# Nanobody substitutions against a Burkholderiales AMP-binding enzyme domain protein

This site asks a binder to cover nonpolar side chains while accommodating the charged and polar groups beside them, on a surface assembled from helices, loops and strands. The target is an AMP-binding enzyme C-terminal domain-containing protein from Burkholderiales, possibly represented by one domain, and the binder is a 113-residue nanobody. All structures and binding changes are computed, and none has been confirmed by measurement.

Target sequence: MIEEPMHGHPAVALAAAVGRPDAHAGEVPAVYVQLRPGATATPAELQDWAQAHIVERAAWPKEVKILPTLPTTPVGKIFKPALTDMEIESVVQDEARSAGISLRSCSVLRDPQRGIVVRWAADQDDGALAQRLGRFTFQTERV

Starting nanobody: QVQLVESGGGLVQPGRSLRLSCAASGYIGSASVLAWYRQAPGKQRELVASIFPGDFTNYADSVKGRFTISRDNGKNTVYLQMNSLKPEDTAVYYCNVPDKNYWGQGTQVTVSS

Folding the sequences together gives this model.
């Protein structure tokens, strides 16, 4: 739905769609792209391509991110959990920034019983970040 | 703004090893991508190695089997172990956080007889 249209762009070598946590929708699409060697494209150009070639508007990514390489297994498959962890941490950092809080640490753990658990630390939080993070589906622990 | 500072460069003979370090002055996140680039005189900057969450790594073909990227999140540091150095590895090496577009100032590596 998302990855095939993105591979239609002449500059795109690999595309991976993952979920980004979202307080209202639970999650929204996020797309990571690796460009072909020597090719150029901007995130804005790739976003325009996505809107032109992905029929369902709900599947339009909020942002297309370009990396020099995507994480791949030895057999060449994209390792999406790494990209999902990047999106989760990005959300936590965005929420901390919106609350005026500097994170000291943030890690994403995958617990068999609890699912995704984000452990975070900050020196200056009167409960505001914990409250903001409670809007998302992942569990959090302040350390 | 996070500052990245590379160290460990120098002049070495072919076949020797160097270990580059890149220390960050602030939080960059354990789930960030970290990368090393290099730029030889008169050439475009090229990707050497990347490390992702879960310690997944990618390498340029020219360095596979000789270079190893690693990270120590407790020290907020990324490393590049460079073995079996060749004159073609001569370049300024830069560390980078690709998803945040943070760049260091670079450290010179010269491999010469």
């Amino acid at each position: 739905m998302i990855e095939e249209p993105m591979h239609g762009h002449p500059a795109v070598a690999l595309a991976a769609a993952v979920g980004r946590p979202d307080a209202h929708a639970g999650e929204v699409p996020a797309v990571y792209v690796q460009l072909r060697p020597g090719a150029t494209a901007t995130p804005a150009e790739l976003q325009d391509w996505a809107q032109a070639h992905i029929v369902e508007r709900a599947a339009w990514p909020k942002e297309v991110k370009i990396l020099p390489t995507l994480p791949t297994t030895p057999v060449g498959k994209i390792f999406k959990p790494a990209l999902t962890d990047m999106e989760i941490e990005s959300v936590v950092q965005d929420e901390a920034r919106s609350a005026g809080i500097s994170l000291r640490s943030c890690s994403v753990l995958r617990d068999p019983q609890r699912g995704i658990v984000v452990r975070w630390a900050a020196d200056q939080d009167d409960g505001a970040l914990a409250q903001r993070l409670g809007r998302f589906t992942f569990q959090t622990e302040r350390v | 703004q996070v500052q990245l500072v590379e160290s460990g460069g120098g002049l070495v003979q072919p076949g020797r090893s160097l270990r580059l370090s890149c220390a960050a002055s602030g939080y960059i996140g354990s789930a960030s991508v970290l990368a090393w680039y290099r730029q030889a005189p008169g050439k475009q900057r090229e990707l050497v190695a990347s490390i992702f969450p879960g310690d997944f790594t990618n390498y340029a073909d020219s360095v596979k089997g000789r270079f190893t990227i690693s990270r120590d999140n407790g020290k907020n540091t990324v490393y590049l172990q460079m073995n079996s150095l060749k004159p073609e590895d001569t370049a300024v090496y830069y560390c980078n956080v690709p998803d945040k577009n943070y760049w260091g100032q670079g450290t010179q590596v010269t491999v010469s007889s």

Numbering is sequential along each chain rather than by an antibody scheme. Initially, the binder's CDR1 lies against the target's helical D85, M86, E89 and Q93 and its L103–C106 segment, while CDR2 spans the loop around target P71 and the helix at A82. Every substitution is in the binder and is compared with the current lead, at first the starting design.

## Trial 1

F56Y adds a hydroxyl to a CDR2 ring that rests on target P71, T72, T73 and F79. In this binder, the substitution is predicted to leave binding about the same, and it is not retained. Tyrosine keeps only the F79 contact, suggesting that the ring's other contacts contribute little.

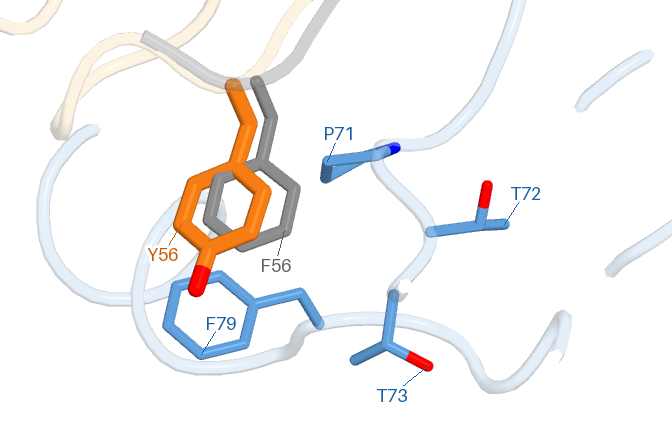
F56Y beside target P71, T72, T73 and F79, with the old side chain gray, the new one orange and target residues blue. These views use one predicted model apiece and draw its polar contacts as dashes; the description keeps to bonds found in a majority of the models.

## Trial 2

F56I replaces the same ring with a branched aliphatic group. The complex shows improved predicted binding, and this variant becomes the current lead. Isoleucine gives up target T72 and T73 but keeps P71 and F79, so a compact side chain may fit this nonpolar pair better.

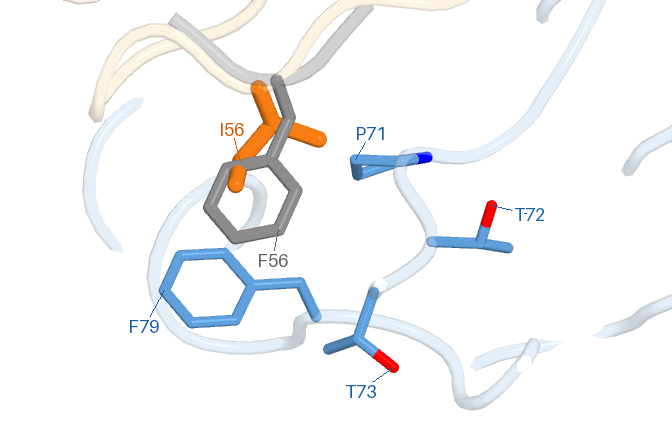
F56I with target P71, T72, T73 and F79.

## Trial 3

A31R/I56F restores that ring and enlarges a CDR1 alanine, which lies against target D85 and E89 and hydrogen-bonds to E89 through its backbone. The pair severely compromises predicted affinity and is discarded. No reliable binding arrangement emerges, so contacts cannot explain the loss or apportion it between the substitutions.

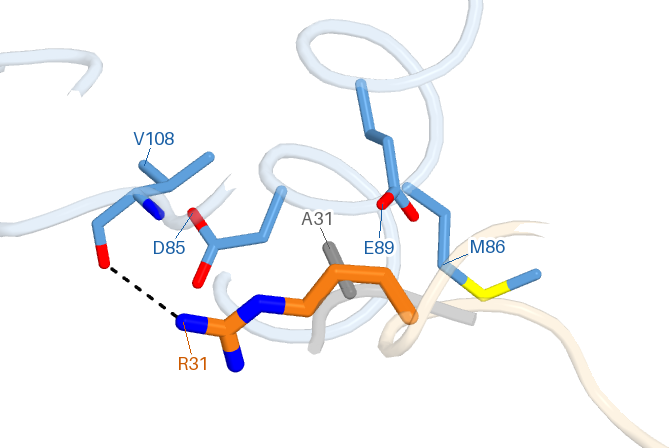
A31R with target D85, M86, E89 and V108.

## Trial 4

Y27F removes the hydroxyl from a CDR1 ring that, in the current lead, lies along target L103, R104, S105 and C106. With it, the binder is expected to bind more avidly, and the substitution is carried forward. Phenylalanine preserves those contacts and adds target Q93, perhaps settling more easily without a hydroxyl that needs water or a partner.

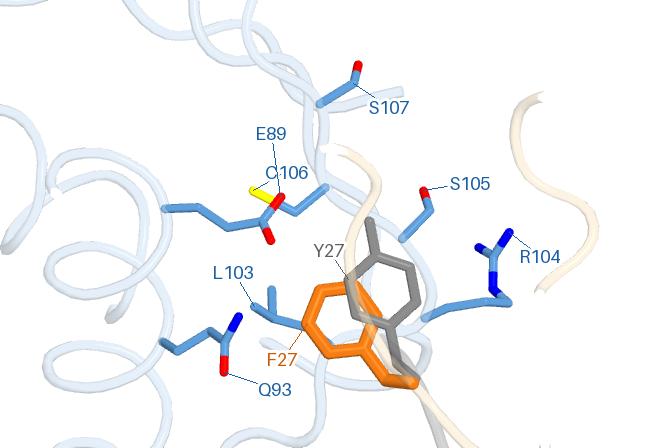
Y27F with target E89, Q93 and L103–S107.

## Trial 5

G29K/S50K places lysines at a CDR1 glycine that grazes target E89 and C106 and a CDR2 serine that grazes target T69. The modelled interface is far less stable, and neither is kept. The binder has no dependable placement; crowding by either long, charged side chain is possible but cannot be established.

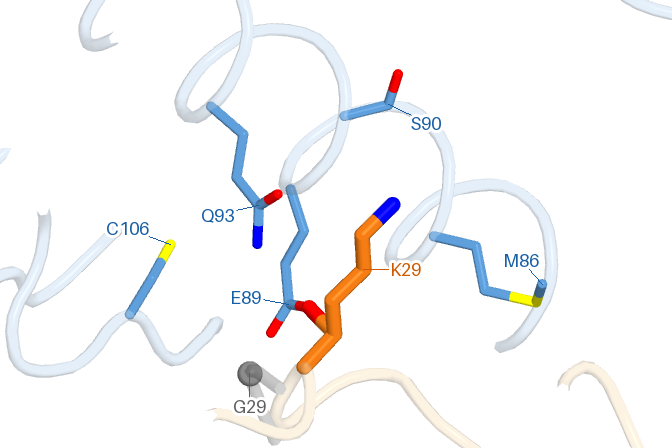
G29K with target M86, E89, S90, Q93 and C106.

## Trial 6

F52V shrinks the CDR2 residue covering target L70 and P71. Predicted binding is greatly weakened relative to the current lead, which stands. Valine reaches only P71, and binder S30 loses its backbone hydrogen bond to target C106. Despite some new contacts elsewhere, the ring appears necessary both to cover L70 and to keep the binder seated.

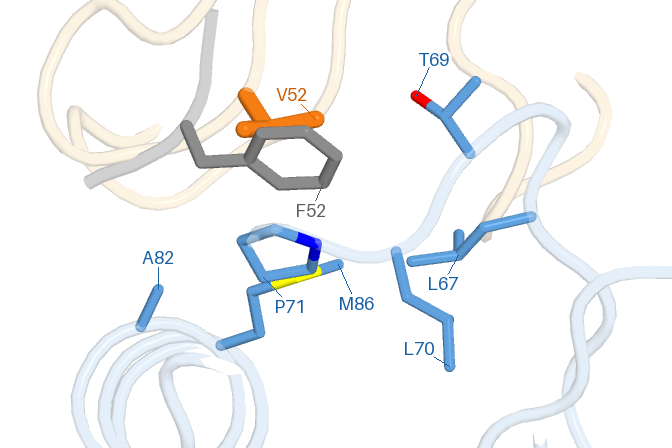
F52V with target L67, T69, L70, P71, A82 and M86.

## Trial 7

F27Y/P98A returns the hydroxyl to the ring lying on target Q93 and L103–C106, and replaces a CDR3 proline touching target P68. In this binder, the pair reduces predicted binding and is set aside. Tyrosine hydrogen-bonds to target E89 and Q93 but leaves R104, while alanine still touches P68. The result agrees with trial 4, although losing proline's rigidity may also contribute.

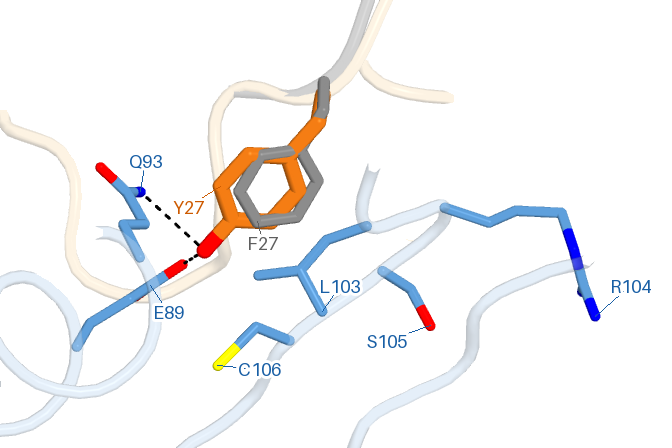
F27Y with target E89, Q93 and L103–C106.

## Trial 8

P53K alters a CDR2 proline seated on target A82, D85 and M86. The complex shows essentially unchanged computed binding, so the proline stays. Lysine forms a salt bridge with target D85 and a hydrogen bond to the V108 backbone. These gains may be offset by lost packing on A82 and M86 and by proximity to the target's positively charged R110.

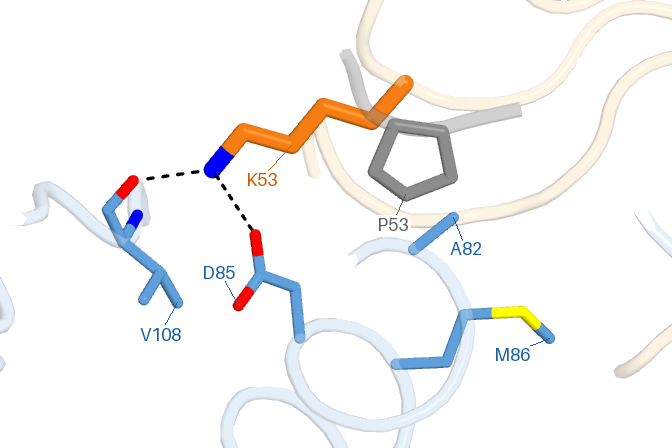
P53K with target A82, D85, M86 and V108.

## Trial 9

I56F, now alone, replaces the isoleucine touching target P71 and F79. The substitution compromises predicted affinity and is not adopted. The ring contacts target T72, T73 and F79 but misses P71, supporting the inference that fit against the nonpolar pair matters more than breadth of contact.

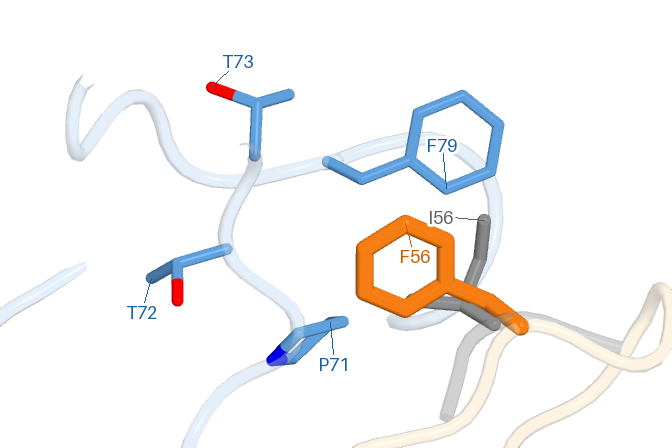
I56F with target P71, T72, T73 and F79.

## Trial 10

I28E puts an acid at a CDR1 position that only brushes target E89 and Q93. The binder is expected to bind far less avidly, and isoleucine remains. Glutamate touches target R104 and makes a backbone hydrogen bond to Q93, but binder F27 loses target L103, R104 and S105. Displacement of that ring is a likely cause, possibly compounded by repulsion from target E89.

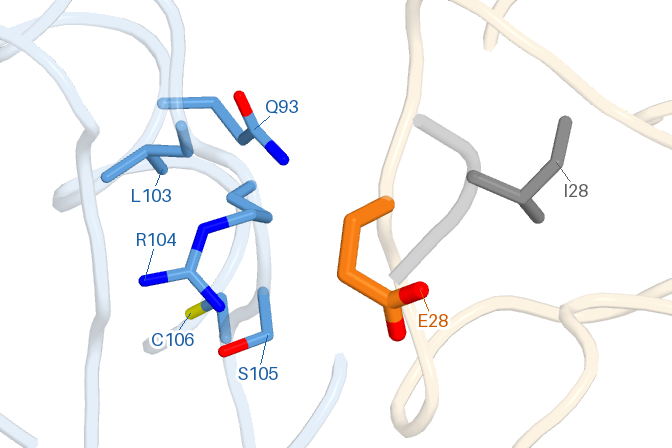
I28E with target Q93 and L103–C106.

## Trial 11

S30G/G54L changes both CDR1 and CDR2. Binder S30 hydrogen-bonds to target E89 and C106 and touches S107, whereas G54 has no persistent contact. The resulting interface is predicted to be more stable, and both substitutions enter the current lead. G30 loses the side-chain interactions but retains the backbone bonds to E89 and C106, while L54 reaches target F79, P81 and R110. The added nonpolar coverage is a plausible explanation, though neither substitution is tested alone.

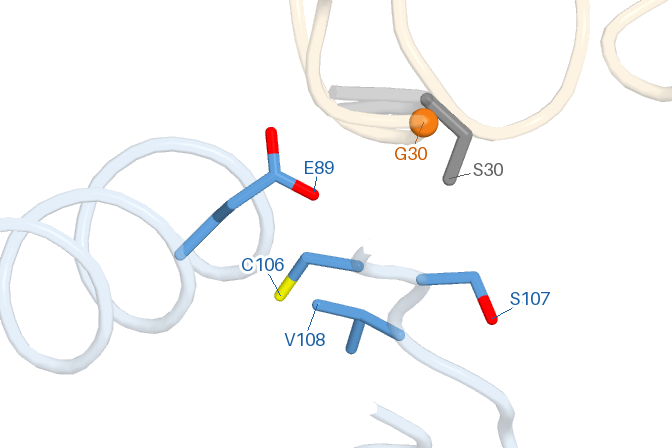
S30G with target E89, C106, S107 and V108.

## Trial 12

F52Y/K100Y adds a hydroxyl to the ring on target L70 and P71 and replaces a CDR3 lysine that skims target Q93. Computed binding is weakened relative to the current lead, and the pair is dropped. Y52 keeps its packing and hydrogen-bonds to target T69, and Y100 bonds to Q93, but framework residue L47 loses target T69. The new bonds may not repay the cost of removing water from polar groups; either substitution could be responsible.

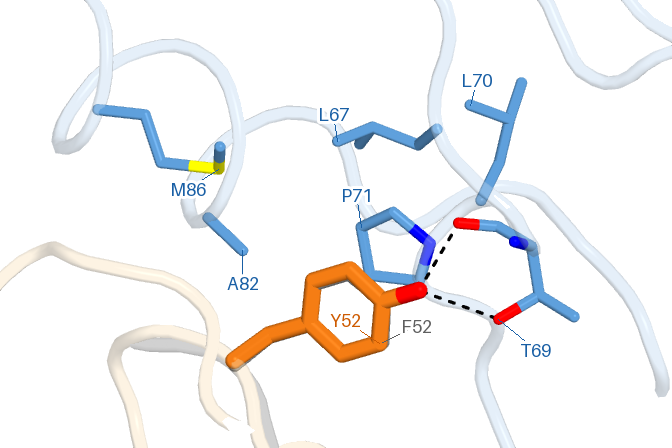
F52Y with target L67, T69, L70, P71, A82 and M86.

## Trial 13

F52S exchanges the ring covering target L70 and P71 for a small polar group. In this binder, it sharply reduces predicted binding and is rejected. Serine scarcely reaches P71, the binder shifts, and its G30 loses the backbone bond to target C106. As with valine, removing the ring seems to unsettle CDR1 as well.

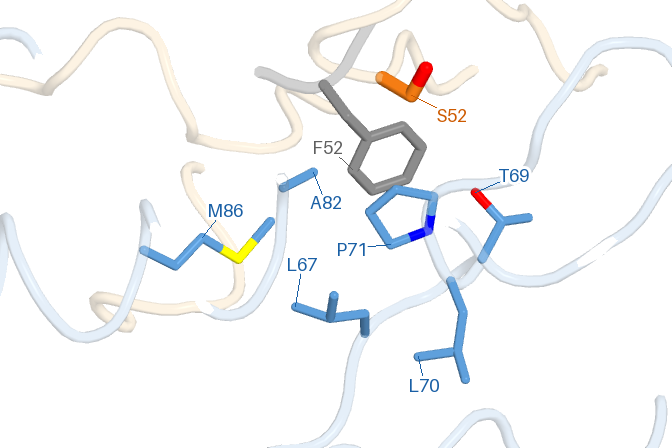
F52S with target L67, T69, L70, P71, A82 and M86.

## Trial 14

G29P stiffens CDR1 at a glycine in marginal contact with target E89, Q93 and C106. The complex shows impaired predicted binding, so glycine is retained. Proline makes no lasting contact, and binder L47 loses target T69. These small changes explain little, though proline may restrict the backbone shape that the loop needs.

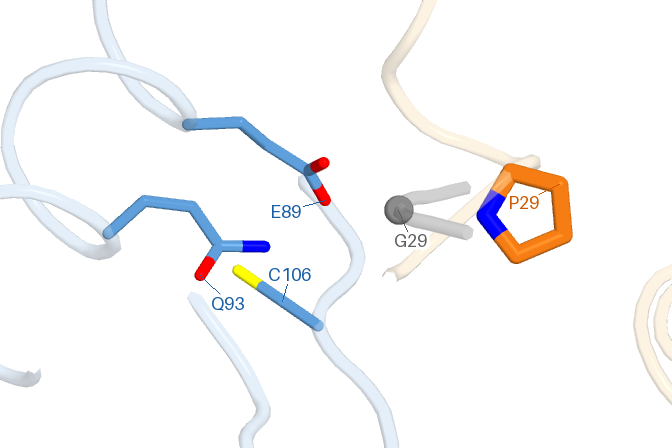
G29P with target E89, Q93 and C106.

## Trial 15

A31R, this time alone, lengthens the residue lying against target D85 and E89. It severely compromises predicted affinity and is not kept. Arginine preserves the backbone bond to E89, forms a salt bridge with D85 and bonds to the target's V108 backbone, while binder L54 loses target R110. The contacts do not account for so large a loss, but accommodating a bulky charge here may be costly, which would also fit trial 3.

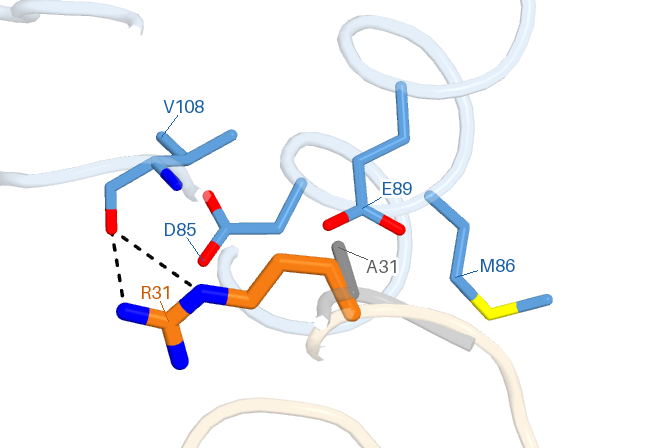
A31R with target D85, M86, E89 and V108.

## Trial 16

F52I substitutes a branched hydrophobic group for the ring on target L70 and P71. The binder is expected to bind much less avidly, and the current lead stands. Isoleucine touches only P71, while binder P53 and L54 lose target D85 and R110, respectively. Hydrophobicity alone appears insufficient, since isoleucine, like valine and serine, fails to reach L70.

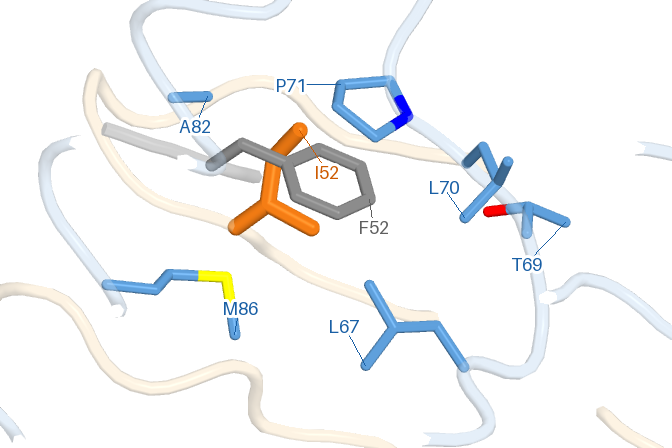
F52I with target L67, T69, L70, P71, A82 and M86.

## Trial 17

F27S/I56N makes two nonpolar residues polar, one lying on target Q93 and L103–C106 and the other on target P71 and F79. The modelled interface is less stable, and neither substitution is adopted. Serine retains only glancing contact with L103–C106, whereas asparagine keeps both partners and bonds to the target's T72 backbone. Loss of the ring's packing is a likely contributor, but the two effects are not separated.

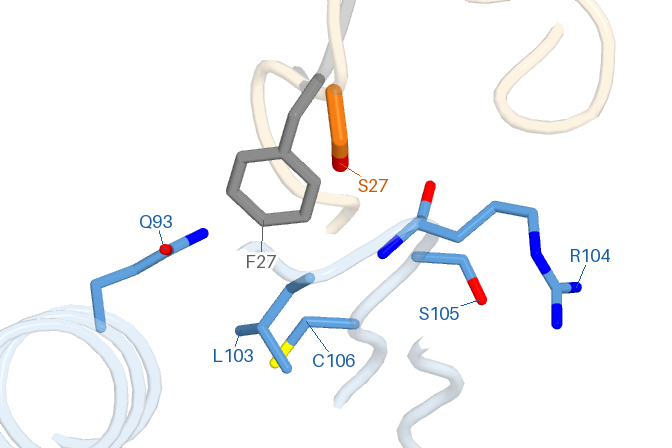
F27S with target Q93 and L103–C106.

## The final design and the target's preferences

The best design, reached in trial 11, carries Y27F/S30G/G54L/F56I. Its interface is modelled with confidence, and its predicted binding is far better than that of the starting nanobody.

Final nanobody: QVQLVESGGGLVQPGRSLRLSCAASGFIGGASVLAWYRQAPGKQRELVASIFPLDITNYADSVKGRFTISRDNGKNTVYLQMNSLKPEDTAVYYCNVPDKNYWGQGTQVTVSS

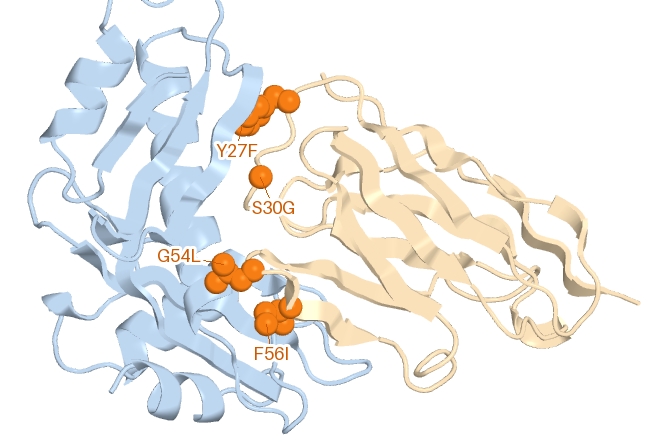
The final complex, with the target pale blue, the binder pale orange and side chains that differ from the start as orange spheres.

The predictions favor phenylalanine at binder position 27, along target Q93 and L103–C106, and at 52, over target L70 and P71. They prefer isoleucine to a ring at 56, against target P71 and F79. Leucine at 54 extends this nonpolar coverage to target P81, although its benefit is established only jointly with G30. Binder G30 and A31 supply backbone hydrogen bonds to target E89, with G30 also bonding to C106, and small side chains appear to suit both. Binder V33 and P53 cover target M86, though position 53 also tolerates lysine.

The predictions disfavor smaller residues at 52, glutamate at 28, proline at 29 and arginine at 31. Added hydrogen bonds and salt bridges repeatedly bring no predicted gain, so the favored binder combines well-fitted nonpolar side chains with a CDR1 backbone held close to the target.